Our target is the GRAM domain of human TBC1 domain family member 8B: LKFEKCFGLPEKEKLVTYYSCSYWKGRVPCQGWLYLSTNFLSFYSFLLGSEIKLIISWDEVSKLEKTS

Our starting binder is an antibody Fv: VH: EVQLLESGGGLVQPGGSLRLSCAASGFTFSDADMSWVRQAPGKGLEWVSSIYPVENPTYYADSVKGRFTISRDNSKNTLYLQMNSLRAEDTAVYYCARMNYINIEGPRGDNVWGQGTTVTVSS VL: QAVLTQPASLSASPGASASLTCTLRSGIDVDYKNIYWYQQKPGSPPQYLLRYLNNVFKQQGSGVPSRFSGSKDASANAGILLISGLQSEDEADYYCMIVRNNEPVFGGGTKLTVL

Computed backbone of the complex, before any changes:
Amino acid sequence: LKFEKCFGLPEKEKLVTYYSCSYWKGRVPCQGWLYLSTNFLSFYSFLLGSEIKLIISWDEVSKLEKTS
Amino acid sequence: EVQLLESGGGLVQPGGSLRLSCAASGFTFSDADMSWVRQAPGKGLEWVSSIYPVENPTYYADSVKGRFTISRDNSKNTLYLQMNSLRAEDTAVYYCARMNYINIEGPRGDNVWGQGTTVTVSS
Amino acid sequence: QAVLTQPASLSASPGASASLTCTLRSGIDVDYKNIYWYQQKPGSPPQYLLRYLNNVFKQQGSGVPSRFSGSKDASANAGILLISGLQSEDEADYYCMIVRNNEPVFGGGTKLTVL
Repeated sequence: LKFEKCFGLPEKEKLVTYYSCSYWKGRVPCQGWLYLSTNFLSFYSFLLGSEIKLIISWDEVSKLEKTS
Repeated sequence: EVQLLESGGGLVQPGGSLRLSCAASGFTFSDADMSWVRQAPGKGLEWVSSIYPVENPTYYADSVKGRFTISRDNSKNTLYLQMNSLRAEDTAVYYCARMNYINIEGPRGDNVWGQGTTVTVSS
Repeated sequence: QAVLTQPASLSASPGASASLTCTLRSGIDVDYKNIYWYQQKPGSPPQYLLRYLNNVFKQQGSGVPSRFSGSKDASANAGILLISGLQSEDEADYYCMIVRNNEPVFGGGTKLTVL
């Protein structure tokens, strides 16, 4: 599956890198993949029958920090 | 359930100062993107300033840079706007807003506005 | 040149549809922007309606009727708010917004009259 198609992004959007990470939905960690592309930070998780897709534009991100 | 309530507006002379407050409830305030947006009488919406979580980076419209200071007190769930060197063109209703830029379903995904507080700058 | 351009006014009949446009400045590509929409009635604060990036990422505000929807016209470089089945209560000012370099920018607003 092409990265841009998964998130409905233009074909010109280029994937720079990706990381395995977790997104906390309340107190539930959702293991998935974080995608860094030229204009967006995108997240995908699939937990037994459930799909999570998140996106934020770099223009809307104030700060990224690494935490333990 | 999310509520924002502005206060501190009033009548002030040009060159004067006011401090606006916005009391927040119903969400984790320390994690929120917060903004001030104003509306002059009979005019459209104009973004004024934003403050973001962690390290509290701040952004200002060119029309208010150097005169206005946005801040927050996470222990009191309160957003502030310190307005100095006020001008007649600062006359407006000032709204507090919680912005959400991540696609999250339900009320947590909403952008929420307060009721506004009126600032009038005139001689 | 304005970052966002909205027509100042629009009229439509009850039961019809209204298509409100929000055109982005040349050099800002609508395909890469979340378009946020707000409704404001006289004497009231703005109310969040919805946001639209694409069909994968869109969010309807809480309590906003499904007859409000977002879309885009890429050839016109514009975001679109569609209001179907117009009701008299839809008479209001409508603002679009984008975020550019961490700074929200509002359009000038469209006054919708239902008559």

Numbering runs sequentially along each chain. Binder residues carry HC or LC, for heavy or light chain, and all others belong to the target. Every structure and every effect on binding here is a computer prediction, and none has been measured.

Let's look at the site. The light chain covers a hydrophobic patch around F7, F40 and I55, reaches the loop at G8 and P10, and sets polar groups against the acidic pair D59 and E60. The heavy chain meets I56 and E60, and its CDR-H2 loop faces S62, K63 and E65. Each trial starts from the best design so far, which we'll call the parent.

We begin with LC Y32E, which replaces a CDR-L1 tyrosine resting against P10, N39 and F40. The change makes predicted binding slightly stronger, and this becomes the parent. The glutamate gives up P10 and F40 but hydrogen-bonds to N39, which may just outweigh the lost packing.

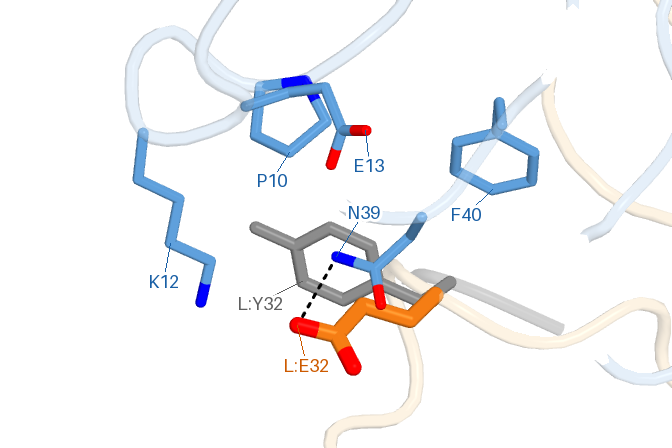
LC Y32E beside P10, K12, E13, N39 and F40, with the old side chain gray, the new one orange and the target blue. These views use one predicted model apiece and draw its polar contacts as dashes; some don't hold up in repeat predictions, and the text doesn't count them.

Trial 2 is HC P57D + LC E32Y + LC P104L. Neither proline has a steady target contact, and the glutamate holds N39. Predicted association is slightly favored over the parent, so all three changes carry forward. In CDR-H2, HC D57 hydrogen-bonds to S62 and the K63 backbone. The restored tyrosine lies against P10, E13, N39 and F40, while LC L104 makes no lasting contact. The aspartate's bonds are a plausible source of the gain, though we can't separate the three.

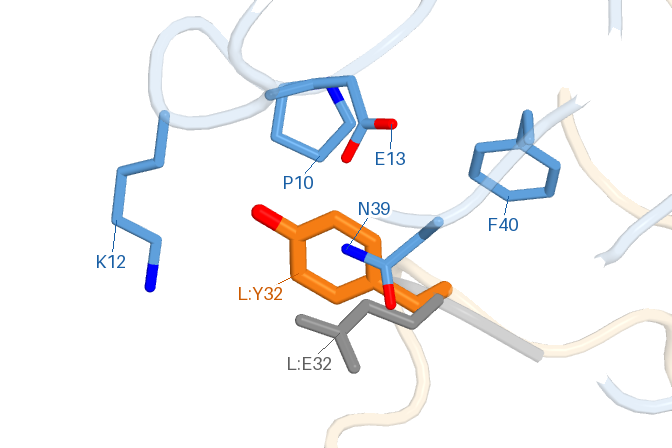
LC E32Y with P10, K12, E13, N39 and F40.

Trial 3, HC N56S, shortens a CDR-H2 residue that only grazes K63. The prediction is no gain, no loss, and the parent stays. The serine has no steady contact, suggesting that this side chain contributes little.

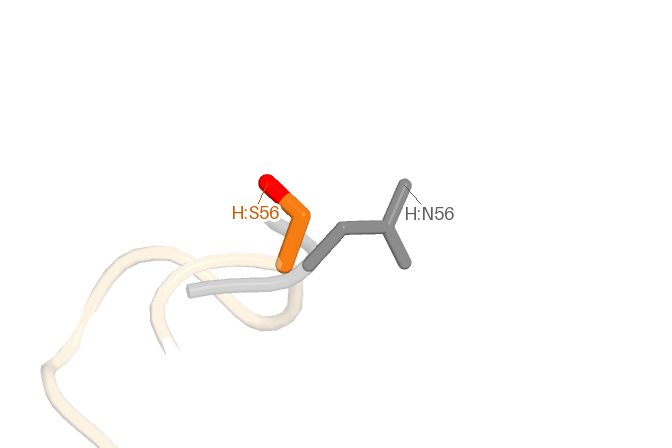
HC N56S, with no target residue close enough to draw.

Trial 4 is HC E55G + HC P107E + LC V56T. The glutamate brushes K63, the CDR-H3 proline has no regular partner, and the CDR-L2 valine leans on F7. Together the changes are expected to raise affinity, and they give us a new parent. All three new residues touch the target only lightly, but HC D57 now forms a salt bridge with K63. Perhaps a flexible glycine, in place of a competing acid, lets that pair settle, although the other changes may contribute.

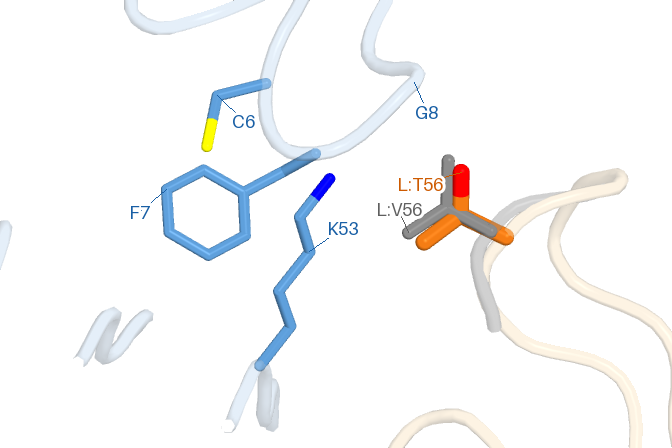
LC V56T near C6, F7, G8 and K53.

Trial 5, HC P53A, replaces a CDR-H2 proline with no steady hold on the target. The modelled complex seems just as tightly bound, so we keep the parent. The alanine doesn't engage the target either, and the loop apparently tolerates losing the ring.

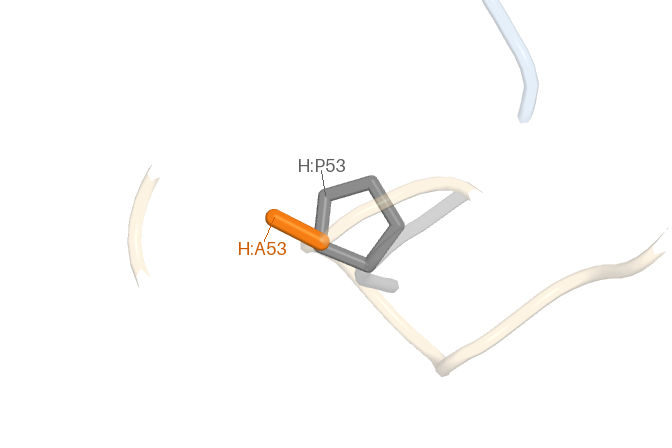
HC P53A, with no target residue within drawing range.

Trial 6 is HC Y101R + HC N103V + LC N54L. In CDR-H3, the tyrosine rests on I56 and E60, and HC N103 pairs backbone to backbone with I55. In CDR-L2, LC N54 hydrogen-bonds to the backbone of F7 and G8. The changes make predicted binding far weaker. Valine preserves the I55 pairing, but arginine trades the tyrosine's packing for a bond to the E60 backbone, and leucine's side chain cannot hydrogen-bond at all. Those two are the likelier causes.

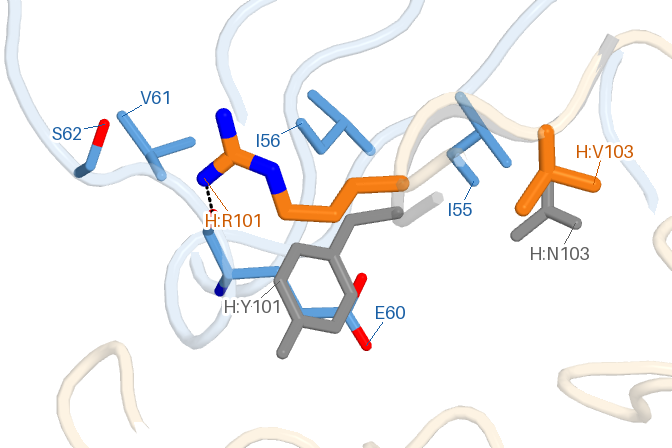
HC Y101R + HC N103V with I55, I56, E60, V61 and S62.

In trial 7, HC Y52F + HC V54N + LC L53Y, the tyrosine sits against S62, the valine against K63 and E65, and the leucine against F40 and I55. Predicted association is strongly disfavored relative to the parent. Both new rings find packing, but the asparagine hardly reaches K63, the HC D57 salt bridge goes, and HC D57 and HC Y59 lose their bonds to S62. A disturbed CDR-H2 network may be the cost.

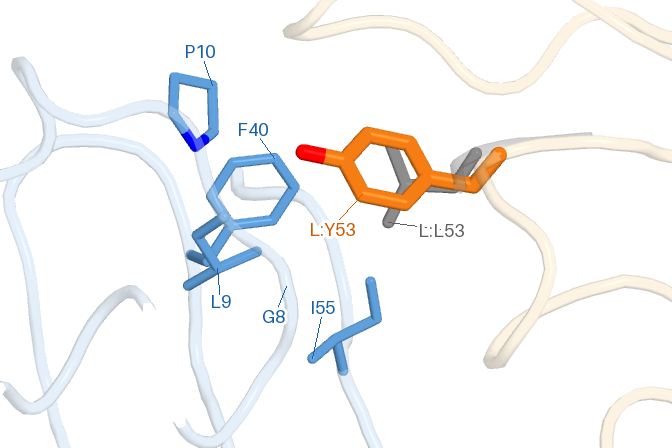
LC L53Y among G8, L9, P10, F40 and I55.

Trial 8 is HC D57N + LC N54W + LC R100Y. The aspartate holds S62 and K63, the asparagine binds the F7 and G8 backbone, and the CDR-L3 arginine skims D59. We drop this variant, as it is predicted to bind far worse. It can't be placed reliably on the target, so we have no contacts to explain the result. On chemistry alone, I'd suspect the lost charge or the bulky tryptophan.

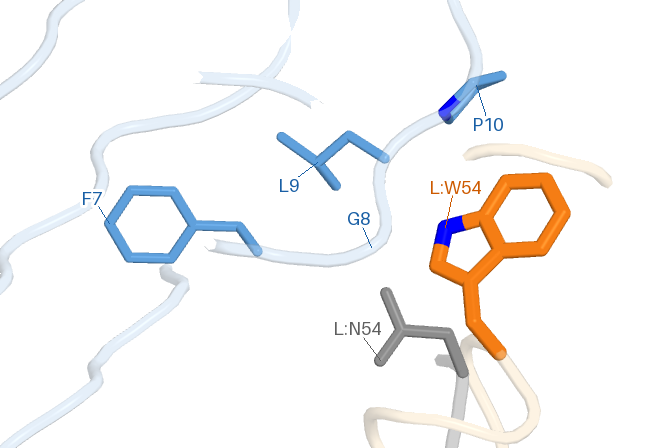
LC N54W with F7, G8, L9 and P10.

Trial 9, LC D31A, trims a CDR-L1 aspartate lying against P10. This is expected to leave affinity intact, and the parent stands. Alanine only grazes P10, so that packing looks dispensable.

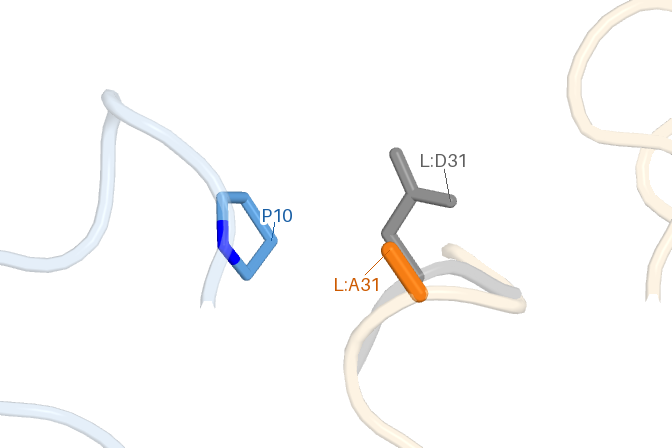
LC D31A next to P10.

Trial 10 is HC E105P + LC D31G + LC K33S. The CDR-H3 glutamate pairs with the K53 backbone, close to the like charge of E51. The aspartate touches P10, and the lysine forms a salt bridge with D59. The modelled complex seems more loosely bound. Proline, lacking an amide hydrogen, loses the backbone bond, glycine scarcely meets P10, and serine lets go of D59. The missing salt bridge is a reasonable suspect, though it isn't tested alone.

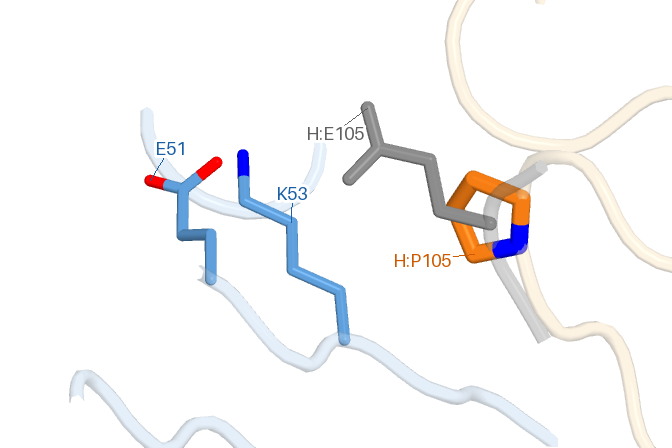
HC E105P beside E51 and K53.

Trial 11 is HC N103I + HC E105Y + LC N102G. The heavy-chain residues pair with the backbones of I55 and K53, while the CDR-L3 asparagine bonds to those of D59 and V61. The changes make predicted binding weaker. Both heavy-chain pairings survive, but glycine keeps only its main-chain bond to D59, and HC D57 and HC Y59 lose their bonds to S62. The LC N102 side chain may help steady this whole stretch.

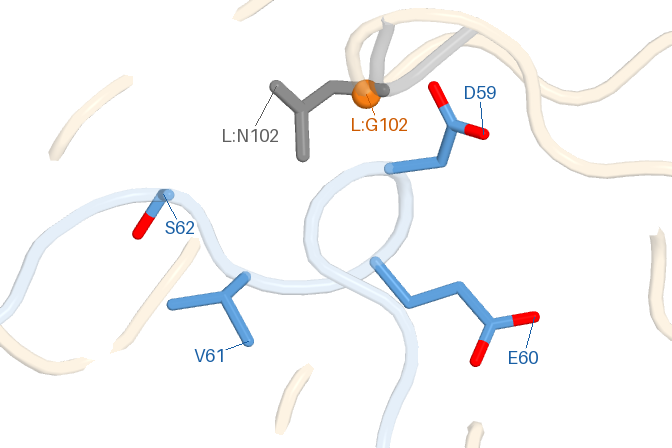
LC N102G with D59, E60, V61 and S62.

In trial 12, HC D57N + HC E105Y + LC K33L, the aspartate holds S62 and K63, the glutamate pairs with K53, and the lysine bridges to D59. Computed association is heavily disfavored relative to the parent. Asparagine bonds to the S62 backbone, tyrosine brushes K25 and G26, and leucine hardly meets D59. Losing the salt bridges to K63 and D59 together probably accounts for much of the fall.

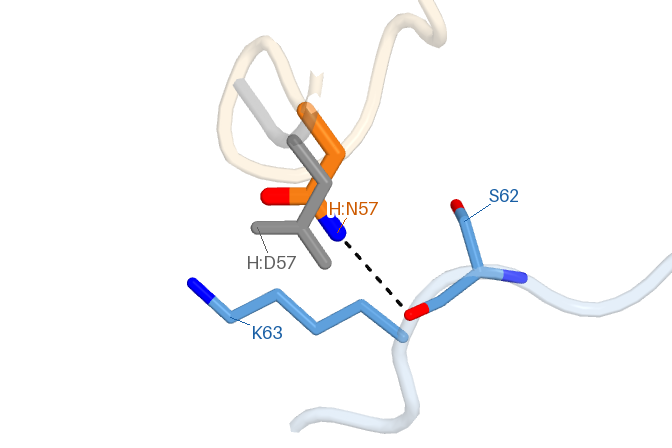
HC D57N facing S62 and K63.

Trial 13 combines HC N103I + LC K33S + LC N102G, at residues that hold I55, the D59 charge, and the D59 and V61 backbone, respectively. This one we drop, since it is predicted to bind worse. Isoleucine keeps the I55 pairing, but the salt bridge and the LC N102 side-chain bonds vanish, which points to a weaker grip around D59.

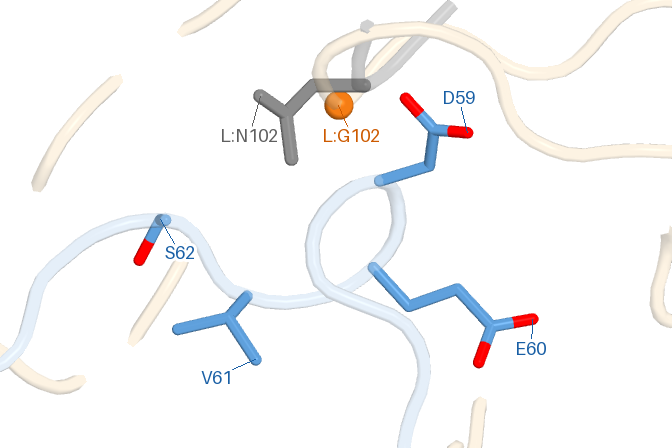
LC N102G alongside D59, E60, V61 and S62.

Trial 14 is HC Y101N + HC I104M + LC N34H. The tyrosine covers I56 and E60, the isoleucine meets L54, and the CDR-L1 asparagine hydrogen-bonds to E60. The combination is expected to lower affinity sharply. HC N101 has no steady contact, methionine's backbone bonds to G26, and histidine only skims I55 and E60. CDR-H3 seems to rearrange, possibly because it has lost its hydrophobic footing.

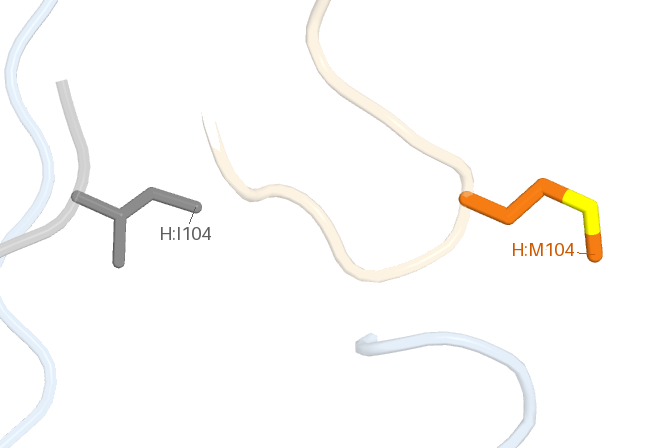
HC I104M, with the old binder laid onto the new pose and no target residue near enough to draw.

Trial 15 is HC E105Y + LC D31A + LC N101R. The glutamate pairs with K53, the aspartate touches P10, and the asparagine's backbone bonds to D59. The modelled complex seems as tightly bound as before, and we stay with the parent. Tyrosine moves onto K25 and G26, alanine grazes P10, and arginine keeps the D59 bond, which needs no particular side chain. So the K53 pairing appears replaceable.

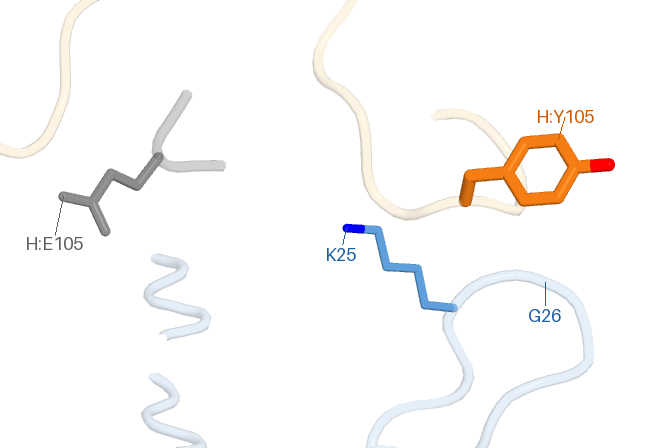
HC E105Y near K25 and G26, with the old binder laid onto the new pose.

In trial 16, HC Y52R + LC L53R + LC T56W, the tyrosine rests on S62, the leucine on F40 and I55, and the threonine lightly meets C6, F7, G8 and K53. The changes make predicted binding far weaker. New contacts do form: HC R52 bonds to the K63 backbone, LC R53 bridges to E60, and tryptophan lies against G8 and K53. But the binder shifts, and HC D57 and HC Y59 lose their bonds to S62. The longer side chains may be pushing it out of position.

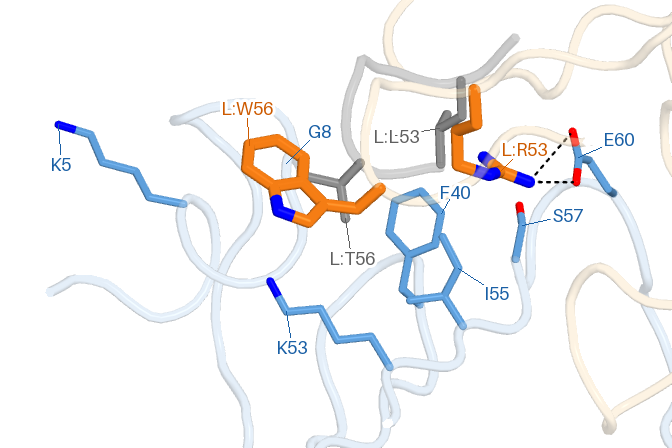
LC L53R + LC T56W among G8, F40, K53, I55 and E60.

Trial 17 takes LC N34H alone, replacing the asparagine that bonds to E60. Predicted association is on par with the parent, which we retain. Histidine loses the bond and just brushes I55, S57 and E60. That suggests trial 14's loss comes from its heavy-chain changes, or from the combination.

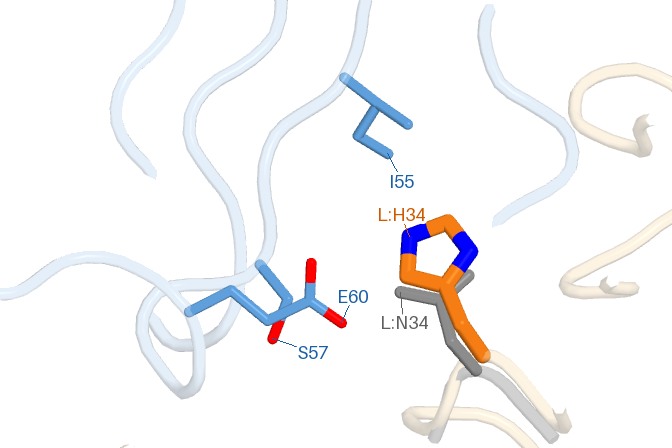
LC N34H with I55, S57 and E60.

Trial 18 is HC I102R + LC N54V + LC V99Q. The isoleucine touches L54, the asparagine holds the F7 and G8 backbone, and the valine sits against E60. We drop this variant, whose computed binding is far worse. Arginine leaves L54 for a bond to Y23, glutamine stays against E60, and LC V54 touches G8 without hydrogen bonding. CDR-H2 also loses bonds to S62. Every replacement of LC N54 accompanies a large loss, so its bonds probably matter, though it never changes alone.

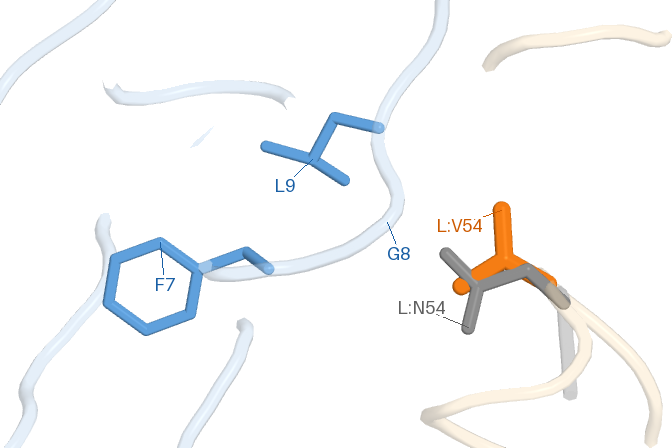
LC N54V beside F7, G8 and L9.

The best of the series, then, is the design from trial 4: VH: EVQLLESGGGLVQPGGSLRLSCAASGFTFSDADMSWVRQAPGKGLEWVSSIYPVGNDTYYADSVKGRFTISRDNSKNTLYLQMNSLRAEDTAVYYCARMNYINIEGERGDNVWGQGTTVTVSS VL: QAVLTQPASLSASPGASASLTCTLRSGIDVDYKNIYWYQQKPGSPPQYLLRYLNNTFKQQGSGVPSRFSGSKDASANAGILLISGLQSEDEADYYCMIVRNNELVFGGGTKLTVL

It differs from the start by HC E55G + HC P57D + HC P107E + LC V56T + LC P104L. It is predicted to bind far better than the start, with moderate confidence in the modelled interface.

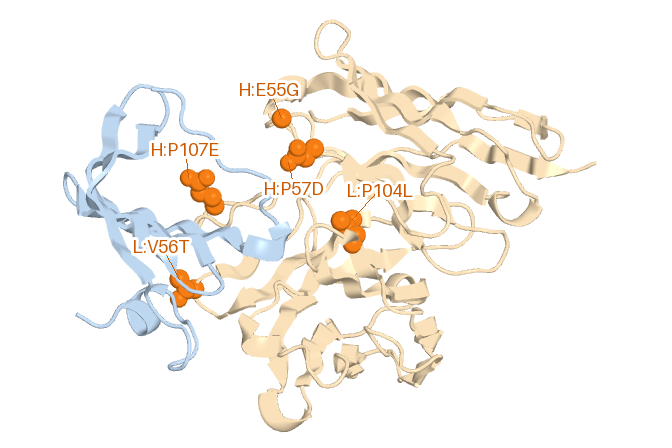
The whole final complex, with the target pale blue, the binder pale orange and side chains that differ from the start as orange spheres.

So what does this target want? Remembering that most changes come in groups, the predictions favor an acid at HC 57 facing S62 and K63, supported by HC Y52, HC V54 and HC Y59, with glycine nearby at HC 55. Around D59, they favor a positive charge at LC 33 and a hydrogen-bonding asparagine at LC 102. The F7 and G8 backbone appears to suit a small amide at LC 54. Along the hydrophobic surface, the best model uses aromatic or aliphatic side chains at HC Y101, HC I102, HC I104, LC L53 and LC F57, the last of which is never varied.

There seems to be freedom at HC 53, HC 56, LC 31 and LC 34, and probably at HC 105 and LC 101. The predictions disfavor combinations that remove the salt bridges, put a hydrophobic residue at LC 54, make the CDR-H3 packing residues polar, or enlarge LC 53, even when new contacts appear in return.